# Fitting an antibody to a Microviridae packaging protein

We start with an antibody Fv that has no reliable predicted position on its target, a packaging protein from Microviridae, or possibly one domain of it. All structures and binding effects here are computed, so experiments might tell a different story.

Here is the target: MILCKYTIYDSALEAYHQDYSLENDAIALRQFADMANEETQIAKNPEDYSLWRIGTFETTTGELTPEEPTCIAKAHERCDTIQKNKK

And here is the starting antibody: VH: QVQLVQSGAEVKKPGASVKVSCKASGYRFIFAEINWMRQAPGQGLEWMGWIFVYDDDKKYADKFQGRVTFTLDTSISTAYMELSRLRSDDTAVYYCARMRTGLFEAIDYWGQGTLVTVSS VL: DVVMTQSPLSLPVTLGQPASISCRSSQSLLNYNGNTLLHWYLQKPGQSPQLLIYKVSNRASGVPDRFSGSGSGTDFTLKISRVEAEDVGVYYCMQSLQEPLTFGQGTKLEIK

Here is the predicted structure of the unmutated complex.
């Protein structure tokens, strides 16, 4: 089974949260959306937080595969689907 | 405080369409997942599908595929459900409700319901 | 589709007495992260449903502690330790493990 790896970037601290695994981007996006609607730091300061996919984890082999970080969501607006470095 | 306020009751003839509105407040609409259910008189609840505001993603229950459309007006924090080619067995109270996938993994707040009566 | 089956469908209860409602799913409601996605709702007369219990046993905000949920796998129970007049209505279990989301048939609780 392949799980996706995610992290949350805090731009005010210029740091990433501890990474975590979920089945897919749709689940990760909805979890992030709930955080942005709760009594959390993300909800209080949405302009500082963004959700990123950073790789995959294969549960059968234990293999972790890093990927170029992909913006899945920002807490205050939609991600730009085209990154400057990839254009 | 989270609120979902729906449009008023409607009476329709068979073959017509109905569009029910659901205005959300008390939370960030851009992150809303709005689920739609209906309840025929004296009967249980039936799931119709959902729309997620952030990416305009949507799912229609197979029973309603081809007859139901979910749309949004984000400028007024409102979701819409349109059901076409109405039949008498579409007579029901229609609900919008918020899904909380990350925390509860459940529907937590419901609109007040909109009675749609389909009669010849 | 996951079929949700409630019993009893009609539950007359004497005020102050306990009540118990059963819900059975046609398959396990356990997801990959260890959560069991079974929830309970109350629809009071003339009102929309309201969340009582999420993920088997967690009370929603504002729900009195006389309400409790239990169960695992496919068998679940909602209990009310002492029924009050405000508890009248129809109780539904619901699963959110897979689409379509499905509800039990409902249990109508009445004071006799």
């Amino acid at each position: 089974m392949i799980l996706c790896k995610y992290t949350i970037y805090d731009s005010a601290l210029e740091a990433y949260h501890q990474d975590y695994s979920l089945e897919n981007d749709a689940i990760a996006l909805r979890q992030f959306a709930d955080m942005a609607n709760e009594e959390t730091q993300i909800a209080k300061n949405p302009e500082d937080y963004s959700l990123w996919r950073i790789g995959t984890f294969e549960t059968t082999t234990g293999e972790l595969t890093p990927e170029e970080p992909t913006c899945i969501a920002k807490a205050h607006e939609r991600c730009d689907t085209i990154q400057k470095n990839k254009k | 405080q989270v609120q979902l306020v729906q449009s008023g009751a409607e009476v329709k003839k068979p073959g017509a369409s109905v569009k029910v509105s659901c205005k959300a407040s008390g939370y960030r609409f851009i992150f809303a997942e709005i689920n739609w259910m209906r309840q025929a008189p004296g009967q249980g609840l039936e799931w119709m599908g959902w729309i997620f505001v952030y990416d305009d993603d949507k799912k229609y229950a197979d029973k309603f595929q081809g007859r139901v459309t979910f749309t949004l007006d984000t400028s007024i924090s409102t979701a819409y459900m349109e059901l076409s080619r109405l039949r008498s067995d579409d007579t029901a109270v229609y609900y919008c409700a918020r899904m909380r996938t990350g925390l509860f993994e459940a529907i937590d707040y419901w609109g007040q319901g909109t009675l749609v009566t389909v009669s010849s | 589709d996951v079929v949700m089956t409630q019993s009893p469908l009609s539950l007359p209860v004497t005020l102050g007495q306990p009540a118990s409602i059963s819900c059975r799913s046609s398959q396990s409601l356990l997801n990959y992260n260890g959560n069991t996605l079974l929830h309970w709702y109350l629809q009071k007369p003339g009102q929309s449903p309201q969340l009582l219990i999420y993920k088997v046993s967690n009370r929603a905000s504002g729900v009195p502690d006389r309400f409790s949920g239990s169960g695992s796998g496919t068998d679940f129970t909602l209990k009310i330790s002492r029924v009050e007049a405000e508890d009248v209505g129809v109780y539904y279990c619901m699963q959110s493990l897979q689409e379509p989301l499905t509800f039990g048939q409902g249990t109508k609780l009445e004071i006799k």

Residues are numbered sequentially along each chain. Each round mutates the best design so far, which we call the parent sequence.

## Round 1

Predicted binding after heavy-chain R28F + F31V is worse than that of the parent sequence. Neither design settles on the target, so contacts cannot explain the effect of these CDR-H1 mutations.

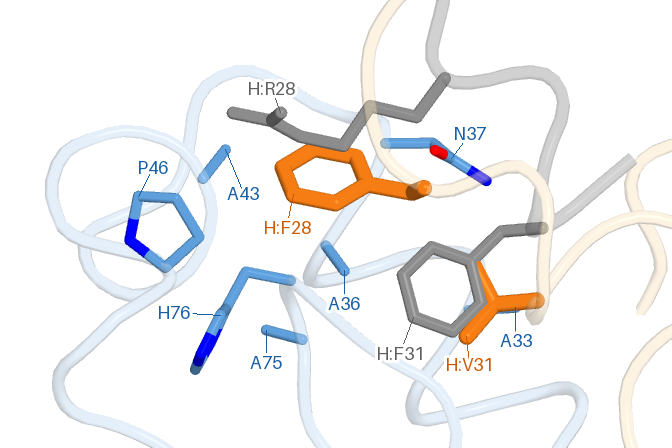
Heavy-chain R28F + F31V, with old side chains gray, new ones orange, and target residues, including Ala33, Asn37 and Pro46, blue. These views use one predicted model apiece and draw its polar contacts as dashes; the text counts only contacts that most of the models share.

## Round 2

The heavy-chain I30L + R100L + L103F variant gains predicted affinity, and we keep it. Now we can see an interface. In CDR-H3, Phe103 rests against target Gln31, Asp34 and Met35, and its backbone hydrogen-bonds to Asp34. Nearby Leu100 and CDR-H1 Leu30 only graze the target. The ring plausibly covers the target helix better than leucine, but the three mutations share the credit.

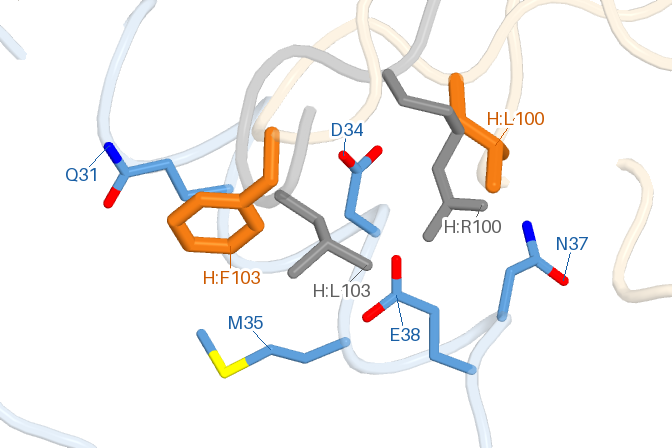
Heavy-chain R100L + L103F beside target Gln31, Asp34, Met35 and Asn37.

## Round 3

The heavy-chain R28Y + F103R variant is a weaker predicted binder than the parent sequence, and its placement is uncertain. Heavy-chain Arg28 had reached target Asn37, Ala43 and Pro46. Disturbing those contacts could hurt, as could trading the new ring for a charge.

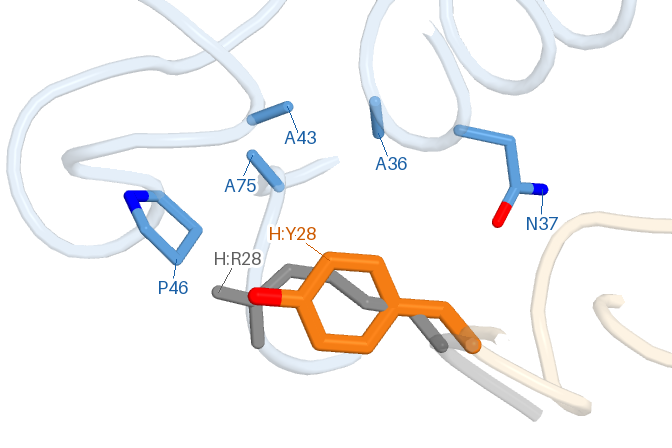
Heavy-chain R28Y near target Asn37, Ala43 and Pro46.

## Round 4

Computed affinity following heavy-chain F52K + F103T turns out far lower, with no dependable arrangement. CDR-H2 Phe52 had covered target Leu29 and Arg30, so two packing rings give way to polar side chains, probably stripping nonpolar contact from the helix.

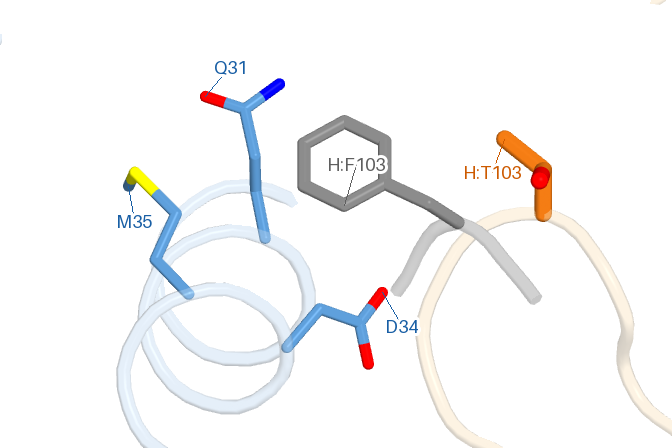
Heavy-chain F103T with target Gln31, Asp34 and Met35.

## Round 5

Modelled binding after heavy-chain D56E + K58L is better, and both CDR-H2 mutations carry forward. Neither old residue held a steady contact. Glu56, one carbon longer than aspartate, forms a salt bridge with target Arg78, while Leu58 brushes target Asn85 and Lys87. Heavy-chain Asp55 also gains a backbone hydrogen bond to target Asn85. The salt bridge is an appealing explanation, though it is not tested alone.

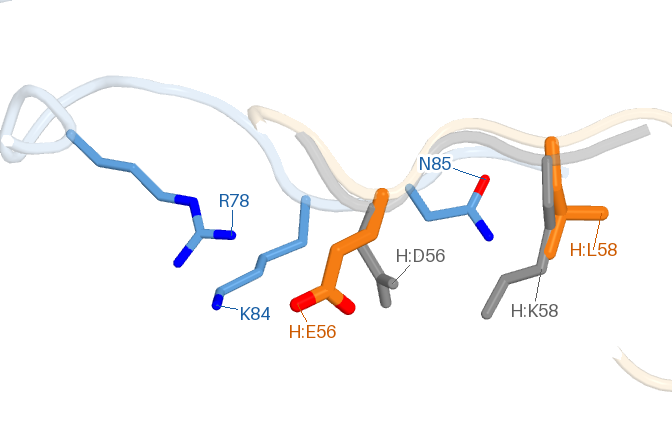
Heavy-chain D56E + K58L near target Arg78 and Asn85.

## Round 6

The heavy-chain R28N variant roughly keeps its predicted affinity, so the parent sequence stays. Asn28 retains the backbone bond to target Asn37, shifts a hydrogen bond from target Ala43 to Ala75, and gives up packing against Ala36 and Pro46. Elsewhere, heavy-chain Glu33 meets target Arg30, and heavy-chain Asp55 loses its backbone bond. Gains and losses seem to cancel.

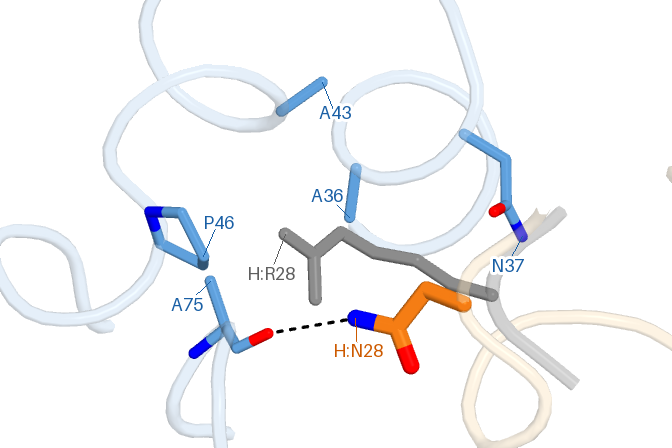
Heavy-chain R28N among target Asn37, Ala43, Pro46 and Ala75.

## Round 7

The heavy-chain F31L + E105Q variant is a stronger predicted binder and becomes the parent sequence. Leu31 keeps the ring's contacts with target Ala33, Asn37 and Ala75 but loses Ala36. Heavy-chain Asp55 loses its backbone bond, and CDR-H3 position 105 has no steady contact before or after. The contacts do not explain this gain.

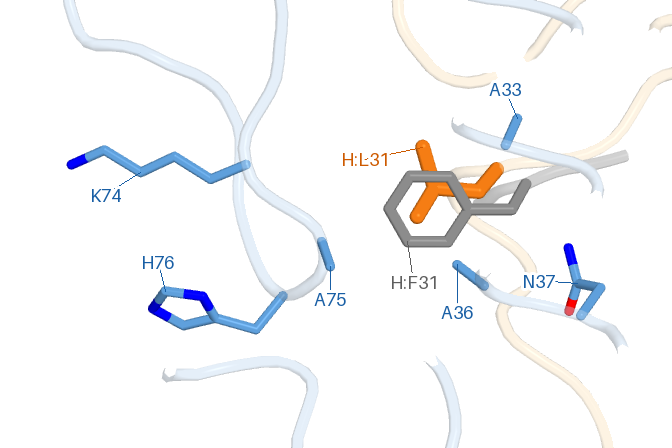
Heavy-chain F31L beside target Ala33, Ala36, Asn37 and Ala75.

## Round 8

Predicted affinity following heavy-chain E56Y + T101Y turns out far lower, and the antibody has no clear footing. Tyrosine cannot reproduce Glu56's salt bridge to target Arg78. It may also be too bulky to replace Thr101, which had nestled against target Arg30 and hydrogen-bonded to it.

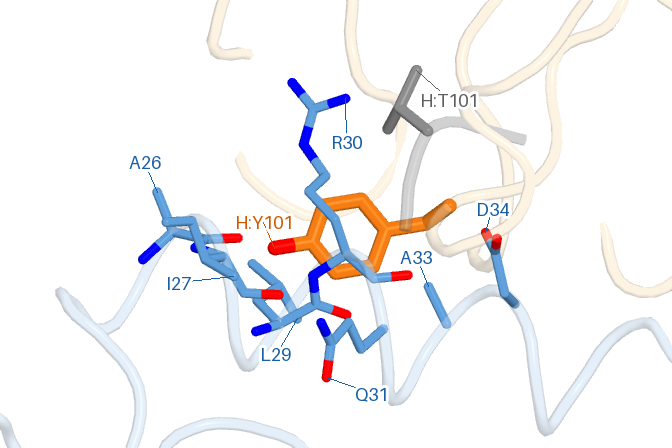
Heavy-chain T101Y, laid onto the parent's pose, near target Arg30 and Asp34.

## Round 9

Computed binding after heavy-chain T101W + G102K is far worse than the parent's, again without a reliable placement. Both old CDR-H3 residues had hydrogen-bonded through their backbones to target Asp34. That requires a close approach, which large side chains may obstruct.

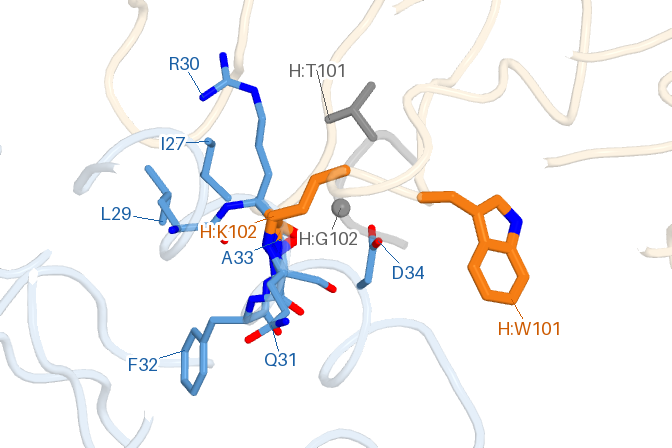
Heavy-chain T101W + G102K with target Arg30, Gln31 and Asp34.

## Round 10

The heavy-chain R28T + T101V variant loses predicted affinity. Both backbone bonds survive, but Thr28 lacks arginine's packing against target Asn37 and Pro46. Val101 still touches target Arg30, yet has no hydroxyl to bond with it. That arginine's salt bridge moves from heavy-chain Glu33 to Asp55 and Asp57. Since valine and threonine are similar in shape, the hydroxyl may matter, though R28T clouds the comparison.

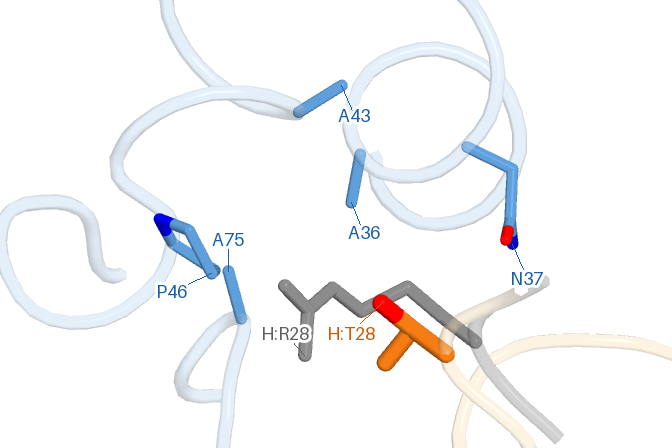
Heavy-chain R28T near target Asn37 and Pro46.

## Round 11

The heavy-chain A32H + G102Y variant is expected to bind more weakly than the parent sequence. Yet His32 hydrogen-bonds to target Asn37, which alanine only skimmed, and Tyr102 adds packing along target Ile27, Arg30, Gln31 and Asp34. The cost may lie nearby: heavy-chain Arg28 loses its hold on target Asn37, and heavy-chain Thr101 loses its bond to target Arg30.

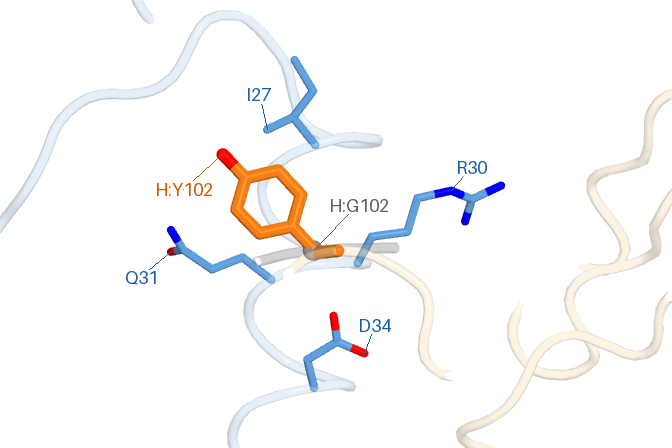
Heavy-chain G102Y alongside target Ile27, Arg30, Gln31 and Asp34.

## Round 12

Modelled affinity following heavy-chain Y27I + Y54G + F104G turns out far lower, with no settled complex. CDR-H2 Tyr54 had lain against target Leu29, Ala73, Glu77, Arg78 and Ile82 while hydrogen-bonding to the target backbone. Removing that side chain is the obvious suspect, but heavy-chain Tyr27 and Phe104 had also engaged target Asn37 and Asp34, respectively.

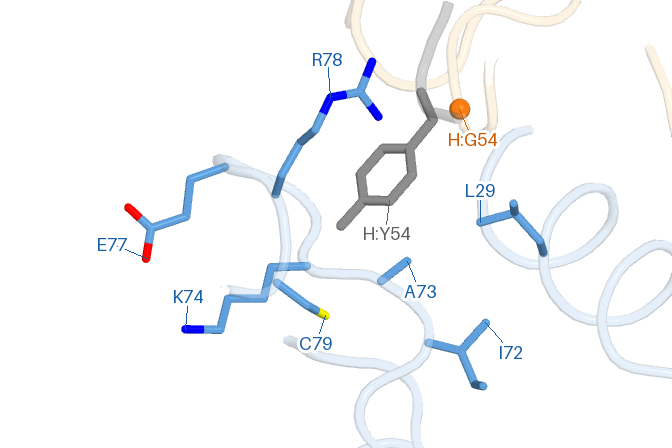
Heavy-chain Y54G among target Leu29, Ala73, Glu77 and Arg78.

## Round 13

Predicted binding after heavy-chain L100Y + F103H is far worse, and the placement becomes unreliable. Leu100 had leaned on target Asn37, and Phe103 on target Gln31 and Met35. Tyrosine may crowd the first site, and histidine may be too polar for the second.

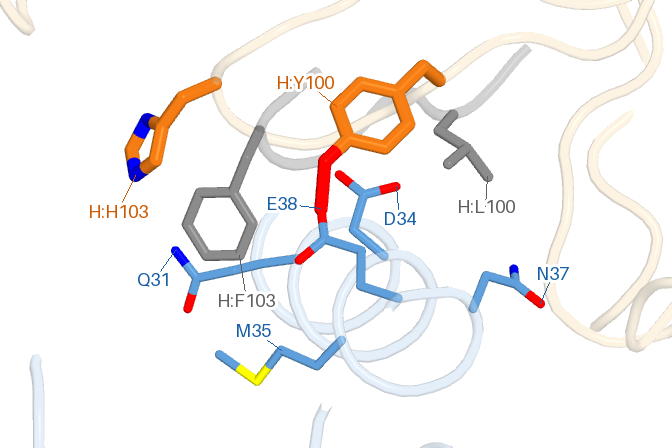
Heavy-chain L100Y + F103H beside target Gln31, Met35 and Asn37.

## Round 14

The heavy-chain R28N variant, now made from a parent sequence carrying F31L + E105Q, gains predicted affinity and is kept. Asn28 again gives up target Pro46, holds Asn37 through its backbone and bonds to the backbone of Ala75. This time heavy-chain Leu31 adds packing against target Phe32 and Ala36, and heavy-chain Phe103 against target Asp34. Perhaps the smaller residues at heavy-chain 28 and 31 seat the loop better together. A mutation's value can depend on its background.

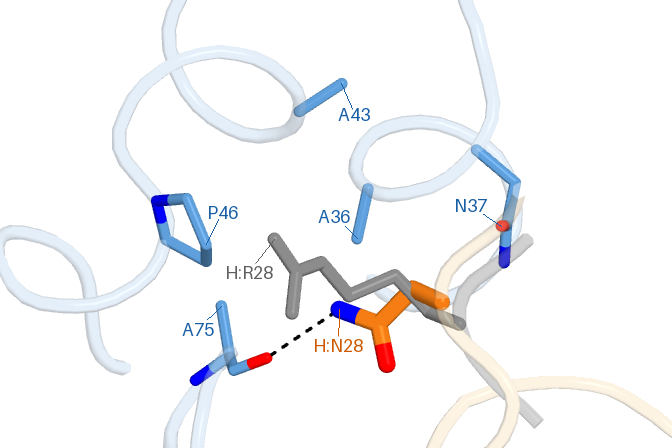
Heavy-chain R28N with target Ala36, Asn37, Pro46 and Ala75.

## Round 15

The heavy-chain F103L + light-chain N35D variant is a weaker predicted binder than the parent sequence. Leu103 keeps the backbone bond to target Asp34 but loses the ring's packing against Gln31 and Asp34. Light-chain position 35, in CDR-L1, makes no steady contact either way, so the lost ring is the likelier cause, although the added charge could contribute.

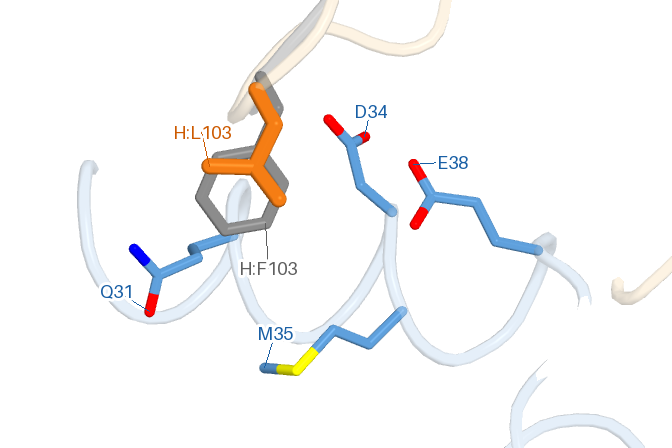
Heavy-chain F103L near target Gln31, Asp34 and Met35.

## What this target wants

The best design comes from round 14 and carries heavy-chain R28N + I30L + F31L + D56E + K58L + R100L + L103F + E105Q. It is predicted to bind far better than the start, with moderate confidence in its interface.

Here is its sequence: VH: QVQLVQSGAEVKKPGASVKVSCKASGYNFLLAEINWMRQAPGQGLEWMGWIFVYDEDLKYADKFQGRVTFTLDTSISTAYMELSRLRSDDTAVYYCARMLTGFFQAIDYWGQGTLVTVSS VL: DVVMTQSPLSLPVTLGQPASISCRSSQSLLNYNGNTLLHWYLQKPGQSPQLLIYKVSNRASGVPDRFSGSGSGTDFTLKISRVEAEDVGVYYCMQSLQEPLTFGQGTKLEIK

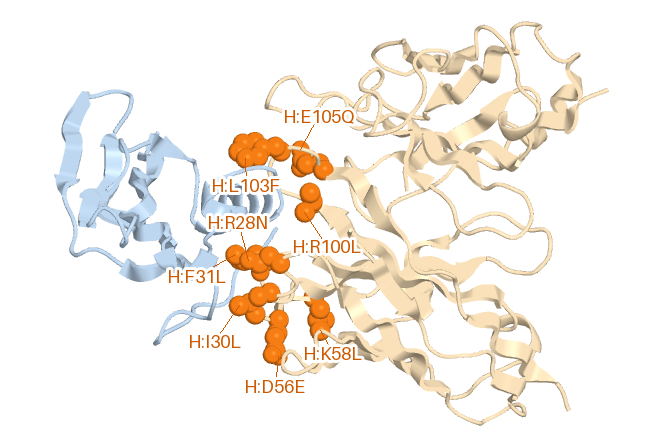
The final complex, with the target pale blue, the antibody pale orange, and side chains that differ from the start as orange spheres.

The predictions favor heavy-chain loops that grip the target's helix from Leu29 to Asn37 and its stretch around Ala75 and Arg78. In CDR-H1, that means a short, polar Asn28 and a nonpolar Leu31, with Glu33 facing target Arg30. In CDR-H2, it means aromatic Phe52 and Tyr54, with an acidic Glu56 reaching target Arg78. In CDR-H3, it means a small hydroxyl-bearing Thr101, then Gly102 and a nonpolar ring at 103, all offering backbone bonds to target Asp34.

Most mutations come in groups, so these preferences remain inferences. Still, the predictions argue against removing those rings, adding bulk at heavy-chain 100 to 102, or gaining new packing at the expense of existing hydrogen bonds.